Client: The target is the antitoxin YwqK from Bacillales.

Target sequence: MLGSNYQKSILTIDEVFLTGIEFTDDVCFSGESGQEVYDKPIEEGGKPITGLVYERYRNGNLAYYSYYKNGIAEGDYVNFFENGKVESFREMCRGVLFGQSLSWFDNGILKSMASYKYGFKIIYREWNIGGELVNEMLEPNDFEKSMIEKYDKWNMQTEN

Starting minibinder: MSEIDEKIFKKFQKFDKEGNKALSKLFQESRKNNGKEVLYKQVIEAFQEVRSEAQKILYELLQ

Computed backbone of the complex, before any changes:
């Protein structure tokens, strides 16, 4: 069921600080896709990061954490409001949205629920702050279906 | 809707890569000049926004 277990998957601040790598000024983007995260510029011998990356707001609160594999987003990506409440929980695969995606208003009320494949929405629901459903997509359109098929085939040829 | 041909798919992948590279470069320049005024999560979100808009435009053009 979409979103039913997300709370058990979200790390606490202490867990993030214990195991994560803080995104500092030395960390940079590189690679073919332009979104690969390195511990320093490649020309200076930088290596792609594997692990949990995070940053903090100026007030010290956790701003986000994201899992990386060889510099590419792979796994949970969680954003927080400055007040410490969860803003979004998203699953990433090879740098794009793939799997569950949830977001909340800054008072903790659910704002949206979605499922993605290769960065394309498959199912989407959105509520206003009063809890009323204001937008809904129950299946991908023909364009999204076609692109998903193209990515499925492309991944089989290039990823094995 | 017409079937997505290989040329359109390849162009979308190229557009995606070039957009991500441009956003990464802008972030690095902003970070260098302004410090932690801009957090990396804003760039992560920008990557998704650019991609989402490109998808929407392609859908409209192929109707």
């Amino acid at each position: 069921m979409l979103g039913s277990n997300y709370q058990k998957s979200i790390l606490t601040i202490d867990e993030v600080f214990l195991t994560g790598i803080e995104f500092t000024d030395d960390v940079c983007f590189s690679g073919e896709s332009g979104q690969e995260v390195y511990d320093k510029p490649i020309e200076e011998g930088g290596k792609p990061i594997t692990g949990l990356v995070y940053e903090r707001y100026r007030n010290g609160n956790l701003a986000y954490y994201s899992y990386y594999k060889n510099g590419i987003a792979e796994g949970d990506y969680v954003n927080f409001f400055e007040n410490g409440k969860v803003e979004s929980f998203r699953e990433m695969c090879r740098g794009v949205l793939f799997g569950q995606s949830l977001s909340w208003f800054d008072n903790g009320i659910l704002k949206s629920m979605a499922s993605y494949k290769y960065g394309f929405k498959i199912i989407y629901r959105e509520w206003n702050i009063g809890g009323e459903l204001v937008n809904e997509m129950l299946e991908p359109n023909d364009f999204e279906k076609s692109m998903i098929e193209k990515y499925d085939k492309w991944n089989m040829q290039t990823e094995n | 809707m017409s079937e997505i041909d290989e040329k359109i798919f390849k162009k979308f992948q190229k557009f995606d890569k070039e957009g991500n590279k441009a956003l990464s470069k802008l972030f690095q320049e902003s970070r260098k000049n302004n410090g932690k005024e801009v957090l990396y999560k804003q760039v992560i979100e920008a990557f998704q926004e650019v991609r989402s808009e490109a998808q929407k435009i392609l859908y409209e053009l192929l109707q």

Consultant: All structures and binding outcomes here are computational predictions, and none has been measured.

Client: What does F12Y do? The binder's Phe12, in the first helix, packs against target Phe120 and Met147.

Consultant: Predicted affinity rises. Tyr12 keeps both partners and also reaches target Tyr151, although binder Arg51 loses a backbone hydrogen bond. Tyrosine probably preserves the ring's fit while extending its reach. This mutant becomes the reference, the design that changes are made on and compared with.

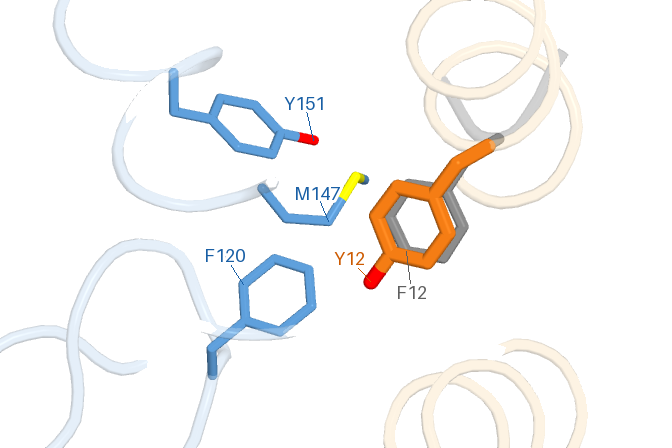
F12Y beside target Phe120, Met147 and Tyr151, with the old side chain gray, the new one orange and target residues blue. Each close-up shows one of several predicted models, with close polar atoms joined by dashes; the text follows the consensus of the predictions, so the two can differ.

Client: And I4V? Binder Ile4, in the opening loop, rests on target Phe143, Ser146 and Met147, and its backbone hydrogen-bonds to Lys150.

Consultant: Predicted affinity holds about level. Valine covers the same residues, with the backbone bond shifting to Ser146, so isoleucine's extra carbon seems dispensable. The reference keeps Ile4.

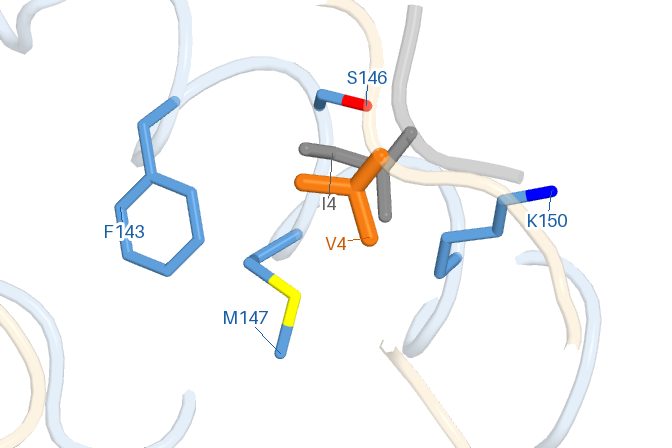
I4V with target Phe143, Ser146, Met147 and Lys150.

Client: What about Q42A? Gln42, in the binder's second helix, has no consistent contact with the target.

Consultant: It is expected to reduce affinity sharply, and the mutant has no reliable bound arrangement. The contacts don't explain this. Gln42 stays.

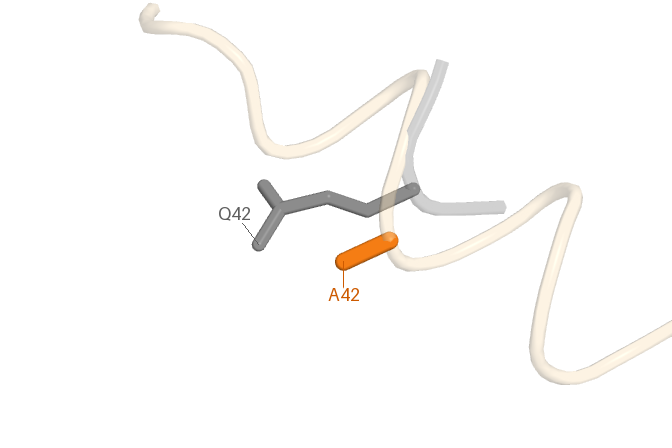
Q42A, with no target residue near enough to be drawn.

Client: Lys36, in the loop between the binder's helices, forms a salt bridge with target Glu22. How does K36Y fare?

Consultant: Predicted affinity falls steeply, and the binder cannot be placed with confidence. Tyrosine has no positive charge to offer Glu22, and its ring may fit the loop poorly. Lys36 is kept.

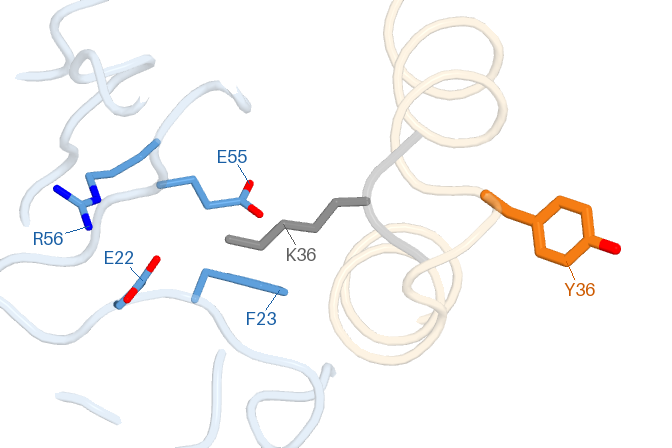
K36Y overlaid on the reference pose, with target Glu22, Phe23, Glu55 and Arg56.

Client: Binder Phe27, in the first helix, lies against target Phe23 and Phe29. What happens with F27D?

Consultant: This is predicted to diminish binding greatly, leaving no trustworthy pose. A short, charged side chain is probably a poor substitute for a ring against these oily residues. Phe27 remains.

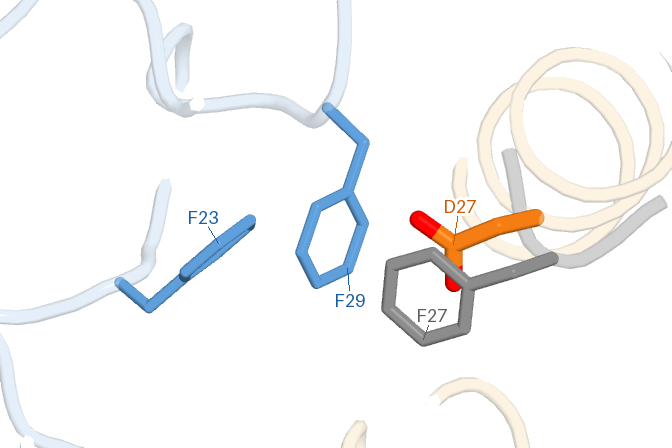
F27D with target Phe23 and Phe29.

Client: And E45R? Glu45, in the binder's second helix, packs on target Tyr77, hydrogen-bonds to it and Asn79, and pairs with Arg90.

Consultant: Predicted affinity falls. Arg45 finds a salt bridge to target Glu87 but gives up all of glutamate's contacts. The new pairing apparently cannot replace that network, so Glu45 stays.

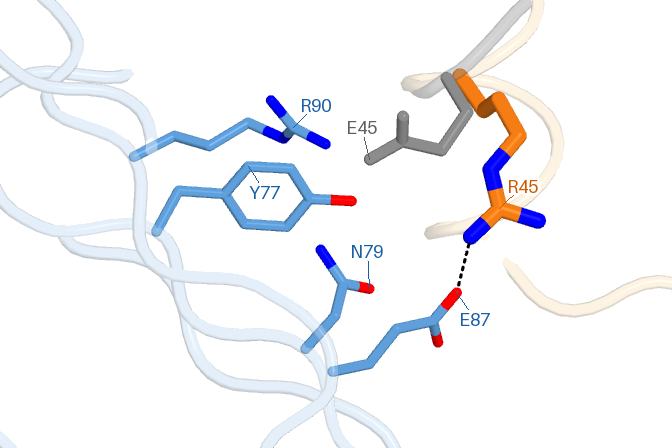
E45R with target Tyr77, Asn79, Glu87 and Arg90.

Client: Tyr40, early in that helix, packs against target Phe23, Phe29, Val37 and Tyr64, with a backbone hydrogen bond to Glu55. What does Y40K do?

Consultant: It is expected to reduce affinity substantially and is dropped. Lys40 keeps most of those contacts and hydrogen-bonds to target Tyr68, but loses Val37, while binder Lys41 loses some of its own contacts. A flexible, charged chain probably suits this aromatic pocket poorly.

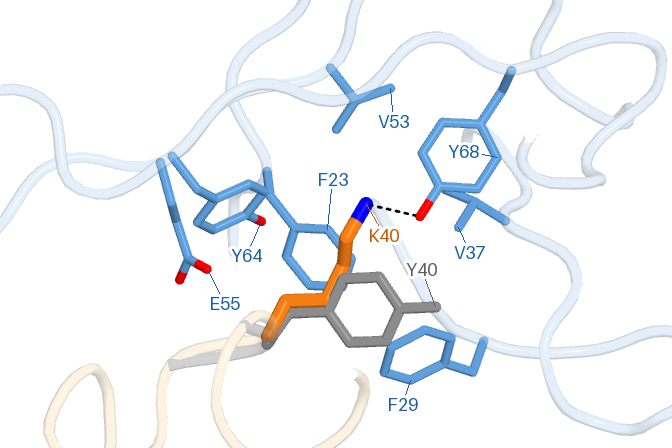
Y40K with target Phe23, Phe29, Val37, Glu55, Tyr64 and Tyr68.

Client: How about S2Q, Q13F, K17Y and S24L together? Binder Ser2 grazes target Ser146. Along the first helix, Gln13 touches target Tyr151, Lys17 pairs with Glu32, and Ser24 meets Phe29 and hydrogen-bonds to the Gly34 backbone.

Consultant: Predicted affinity drops heavily, with no dependable complex. Swapping polar groups for bulky ones may remove bonds and crowd the interface, but no single change can be blamed. None is kept.

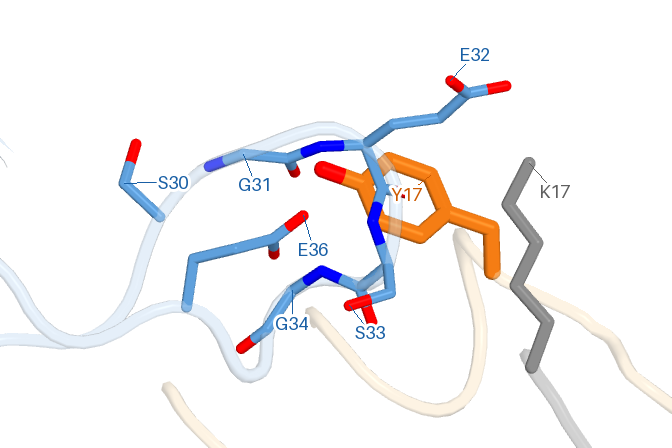
K17Y overlaid on the reference pose, with target Glu32, Ser33 and Gly34.

Client: Back to binder Tyr40, in its aromatic pocket next to target Glu55. What about Y40D?

Consultant: Aspartate is predicted to diminish binding severely. It still touches target Phe23 and Phe29 and keeps the backbone bond, but loses Val37 and Tyr64 and brings a negative charge close to Glu55. Repulsion and thinner packing probably both contribute. The reference stands.

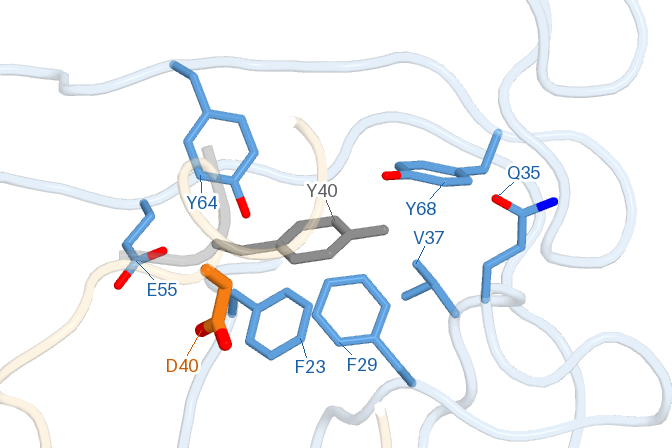
Y40D with target Phe23, Phe29, Val37, Glu55 and Tyr64.

Client: And E6D, F27L, R31P and E37P combined? Binder Glu6 pairs with target Lys150, Phe27 packs on Phe23 and Phe29, Arg31 bridges to Asp25 and Glu55, and Glu37 brushes Arg58.

Consultant: Predicted affinity falls a long way, and no convincing pose emerges. Proline at 31 removes a positive charge and could distort the first helix, though the other changes may matter too. The set is discarded.

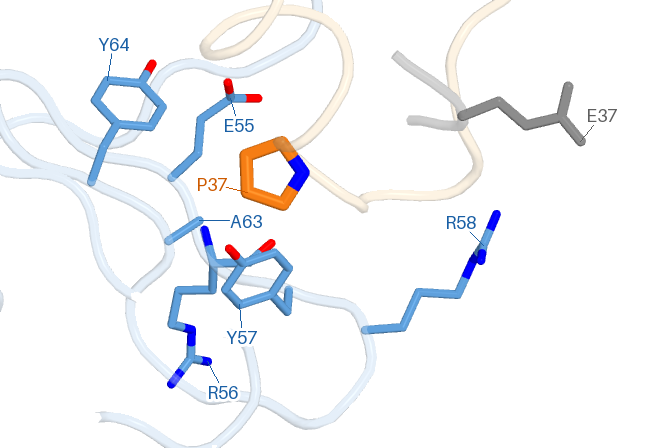
E37P overlaid on the reference pose, with target Glu55, Arg56, Tyr57 and Arg58.

Client: Ile44, in the binder's second helix, leans on target Tyr77. What does I44M do?

Consultant: It is expected to reduce affinity markedly. Met44 still meets Tyr77, but binder Glu45 stops packing there, and binder Tyr12 and Gln13 lose target Tyr151. The binder may sit a little differently, though the contacts hardly explain so large a loss. Ile44 stays.

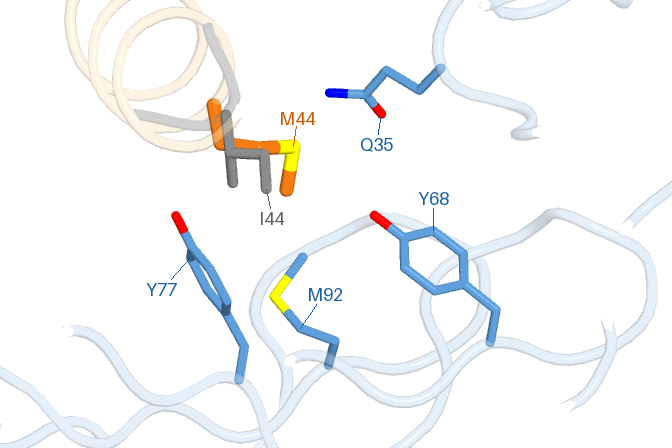
I44M with target Gln35, Tyr68, Tyr77 and Met92.

Client: What of E45Q, R51K, Q55T and Y59E, all in that helix? Binder Glu45 engages target Tyr77, Asn79 and Arg90. Arg51 touches Gly119, Gln55 bonds to the Gly119 backbone and packs on Phe120, and Tyr59 rests on Asn141 and Phe143.

Consultant: Together they are predicted to diminish binding strongly. Lys51 and Thr55 touch target Phe120, and Glu59 hydrogen-bonds to Asn141, but the bond to Gly119 disappears and Gln45 holds nothing steadily. Losing the Glu45 network is a plausible cause, as with E45R, though it isn't isolated here. None carries forward.

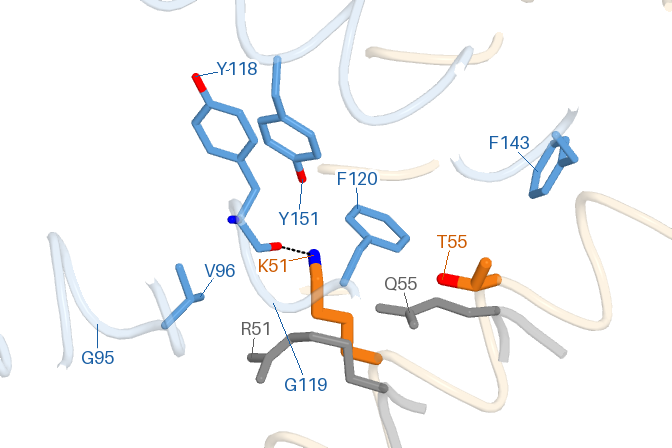
R51K and Q55T with target Gly119, Phe120 and Phe143.

Client: Binder Lys41 packs on target Tyr57, Ala63 and Tyr64, hydrogen-bonds to Tyr57 and the backbones of Ala63 and Phe80, and pairs with Glu87. How does K41I fare?

Consultant: Predicted affinity plunges, and the binder's placement becomes uncertain. The site seems to need both lysine's long carbon chain and its charged tip, and isoleucine supplies neither. Lys41 is retained.

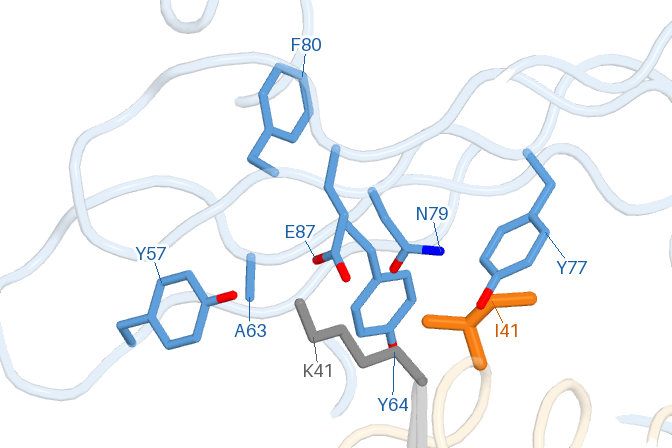
K41I overlaid on the reference pose, with target Tyr57, Ala63, Tyr64, Phe80 and Glu87.

Client: And E3L, F27Y, Y40N and Q55D? Binder Glu3 skims target Ser146, Phe27 and Tyr40 share Phe23 and Phe29, and Gln55 meets Gly119 and Phe120.

Consultant: The combination is expected to reduce affinity and is set aside. Leu3 has no steady partner, and Tyr27 loses target Phe23. Asn40 gains a hydrogen bond to Glu55 but loses Val37 and Tyr64, while Asp55 trades its Gly119 bond for one to Tyr151. Reduced aromatic packing may outweigh the new bonds.

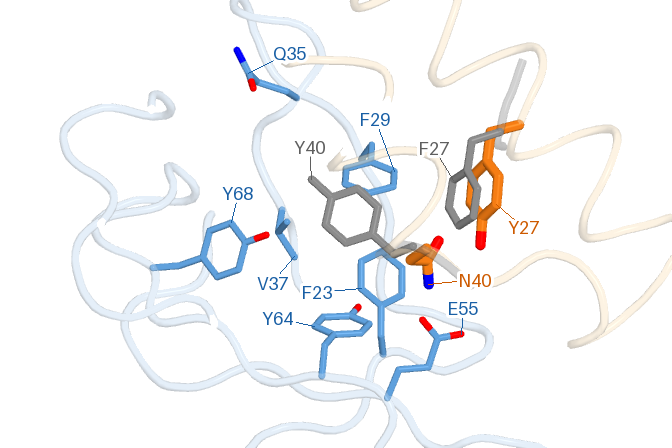
Y40N and F27Y with target Phe23, Phe29, Val37, Glu55 and Tyr64.

Client: What about S24G, Y40H, I44E and F47R? Binder Ser24 contacts target Phe29 and Gly34, Tyr40 occupies the aromatic pocket, Ile44 touches Tyr77, and Phe47 has no steady partner.

Consultant: Predicted affinity is essentially unchanged, so the reference stays. His40 packs on target Phe23, Phe29 and Tyr64 and hydrogen-bonds to Tyr68 and Tyr77. Glu44 still touches Tyr77, while Gly24 and Arg47 make only glancing contact. Gains and losses may cancel, but the pocket appears to accept histidine's ring.

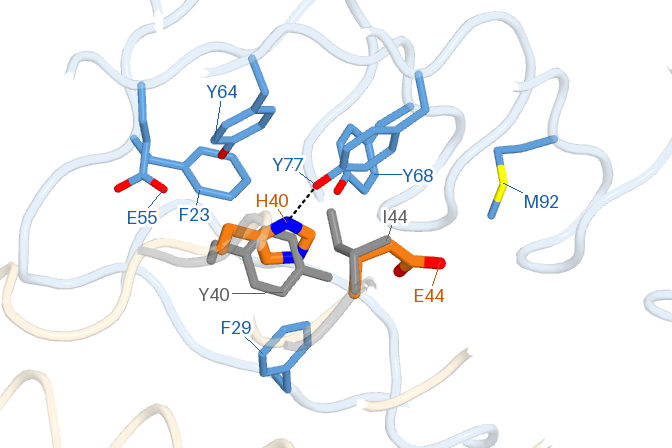
Y40H and I44E with target Phe23, Phe29, Tyr64, Tyr68 and Tyr77.

Client: How do E3Q, E37K, Y40H and Y59N fare together? Binder Glu3 and Glu37 graze target Ser146 and Arg58 respectively, Tyr40 sits in the pocket, and Tyr59 lies on Asn141 and Phe143.

Consultant: They are predicted to boost binding, and this mutant becomes the reference. Gln3 and Lys37 remain peripheral, and Asn59 keeps target Phe143. His40 packs on Phe23, Phe29 and Tyr64 and hydrogen-bonds to Tyr64. Binder Val43 and Phe47 now reach target Phe29, and Ile44 reaches Tyr64. The smaller ring may let the helix settle closer, but the credit belongs to the whole set.

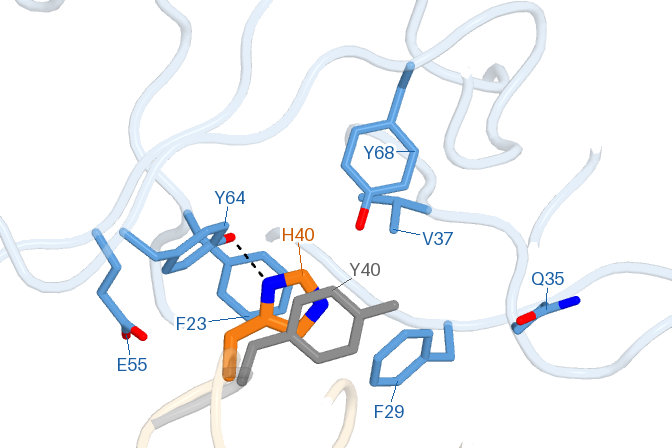
Y40H with target Phe23, Phe29, Glu55 and Tyr64.

Client: Lys37, in the binder's connecting loop, only brushes target Arg58. What does K37Y do?

Consultant: Predicted affinity falls sharply, so Lys37 stays. Tyr37 packs against Arg58, while binder Lys21 loses target Ser33. Those small shifts don't account for the size of the drop.

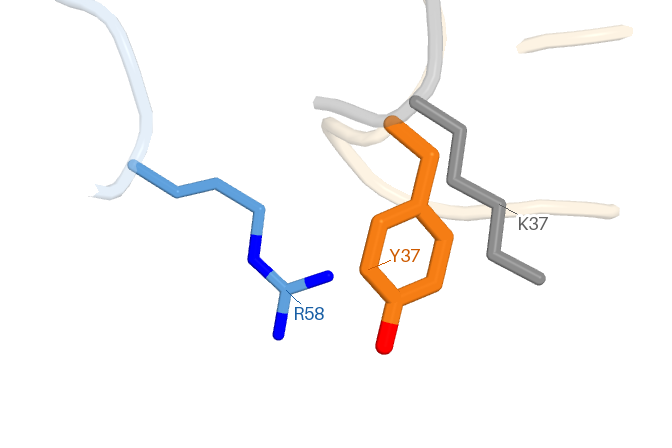
K37Y with target Arg58.

Client: Which design is best overall?

Consultant: The one carrying E3Q, F12Y, E37K, Y40H and Y59N. Its predicted affinity is far above the starting design's, and its interface is modelled with confidence.

Final sequence: MSQIDEKIFKKYQKFDKEGNKALSKLFQESRKNNGKKVLHKQVIEAFQEVRSEAQKILNELLQ

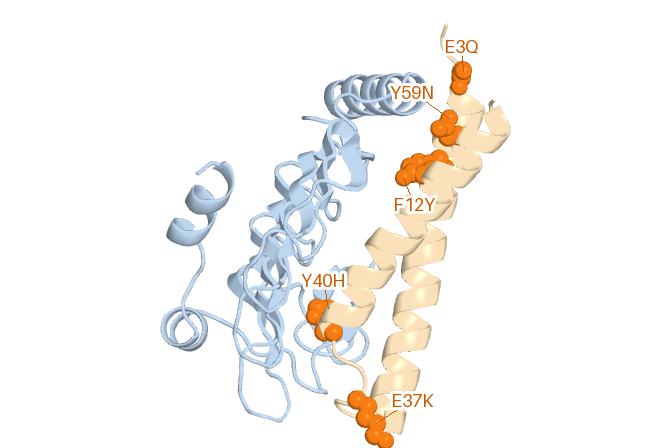
The final complex, with the target pale blue, the binder pale orange and side chains that differ from the start as orange spheres.

Client: So what does this target want from a binder?

Consultant: The predictions favor rings against target Phe23 and Phe29: phenylalanine at binder position 27, and tyrosine or histidine at 40, with histidine tested only alongside other changes. Nearby, they favor Lys41 reaching target Glu87 and backbone groups, and Glu45 engaging Tyr77, Asn79 and Arg90. Against the target helix bearing Met147 and Tyr151, they favor tyrosine at binder position 12 and accept isoleucine or valine at 4. Binder Phe9, Leu58 and Leu62 also pack along that helix, though they are untested.

They disfavor aspartate at binder position 27, lysine or aspartate at 40, isoleucine at 41, charge reversal at 45, and tyrosine at loop positions 36 and 37. Even the mild-looking Q42A and I44M carry large predicted costs, so neither a lack of target contacts nor similar chemistry makes a change safe.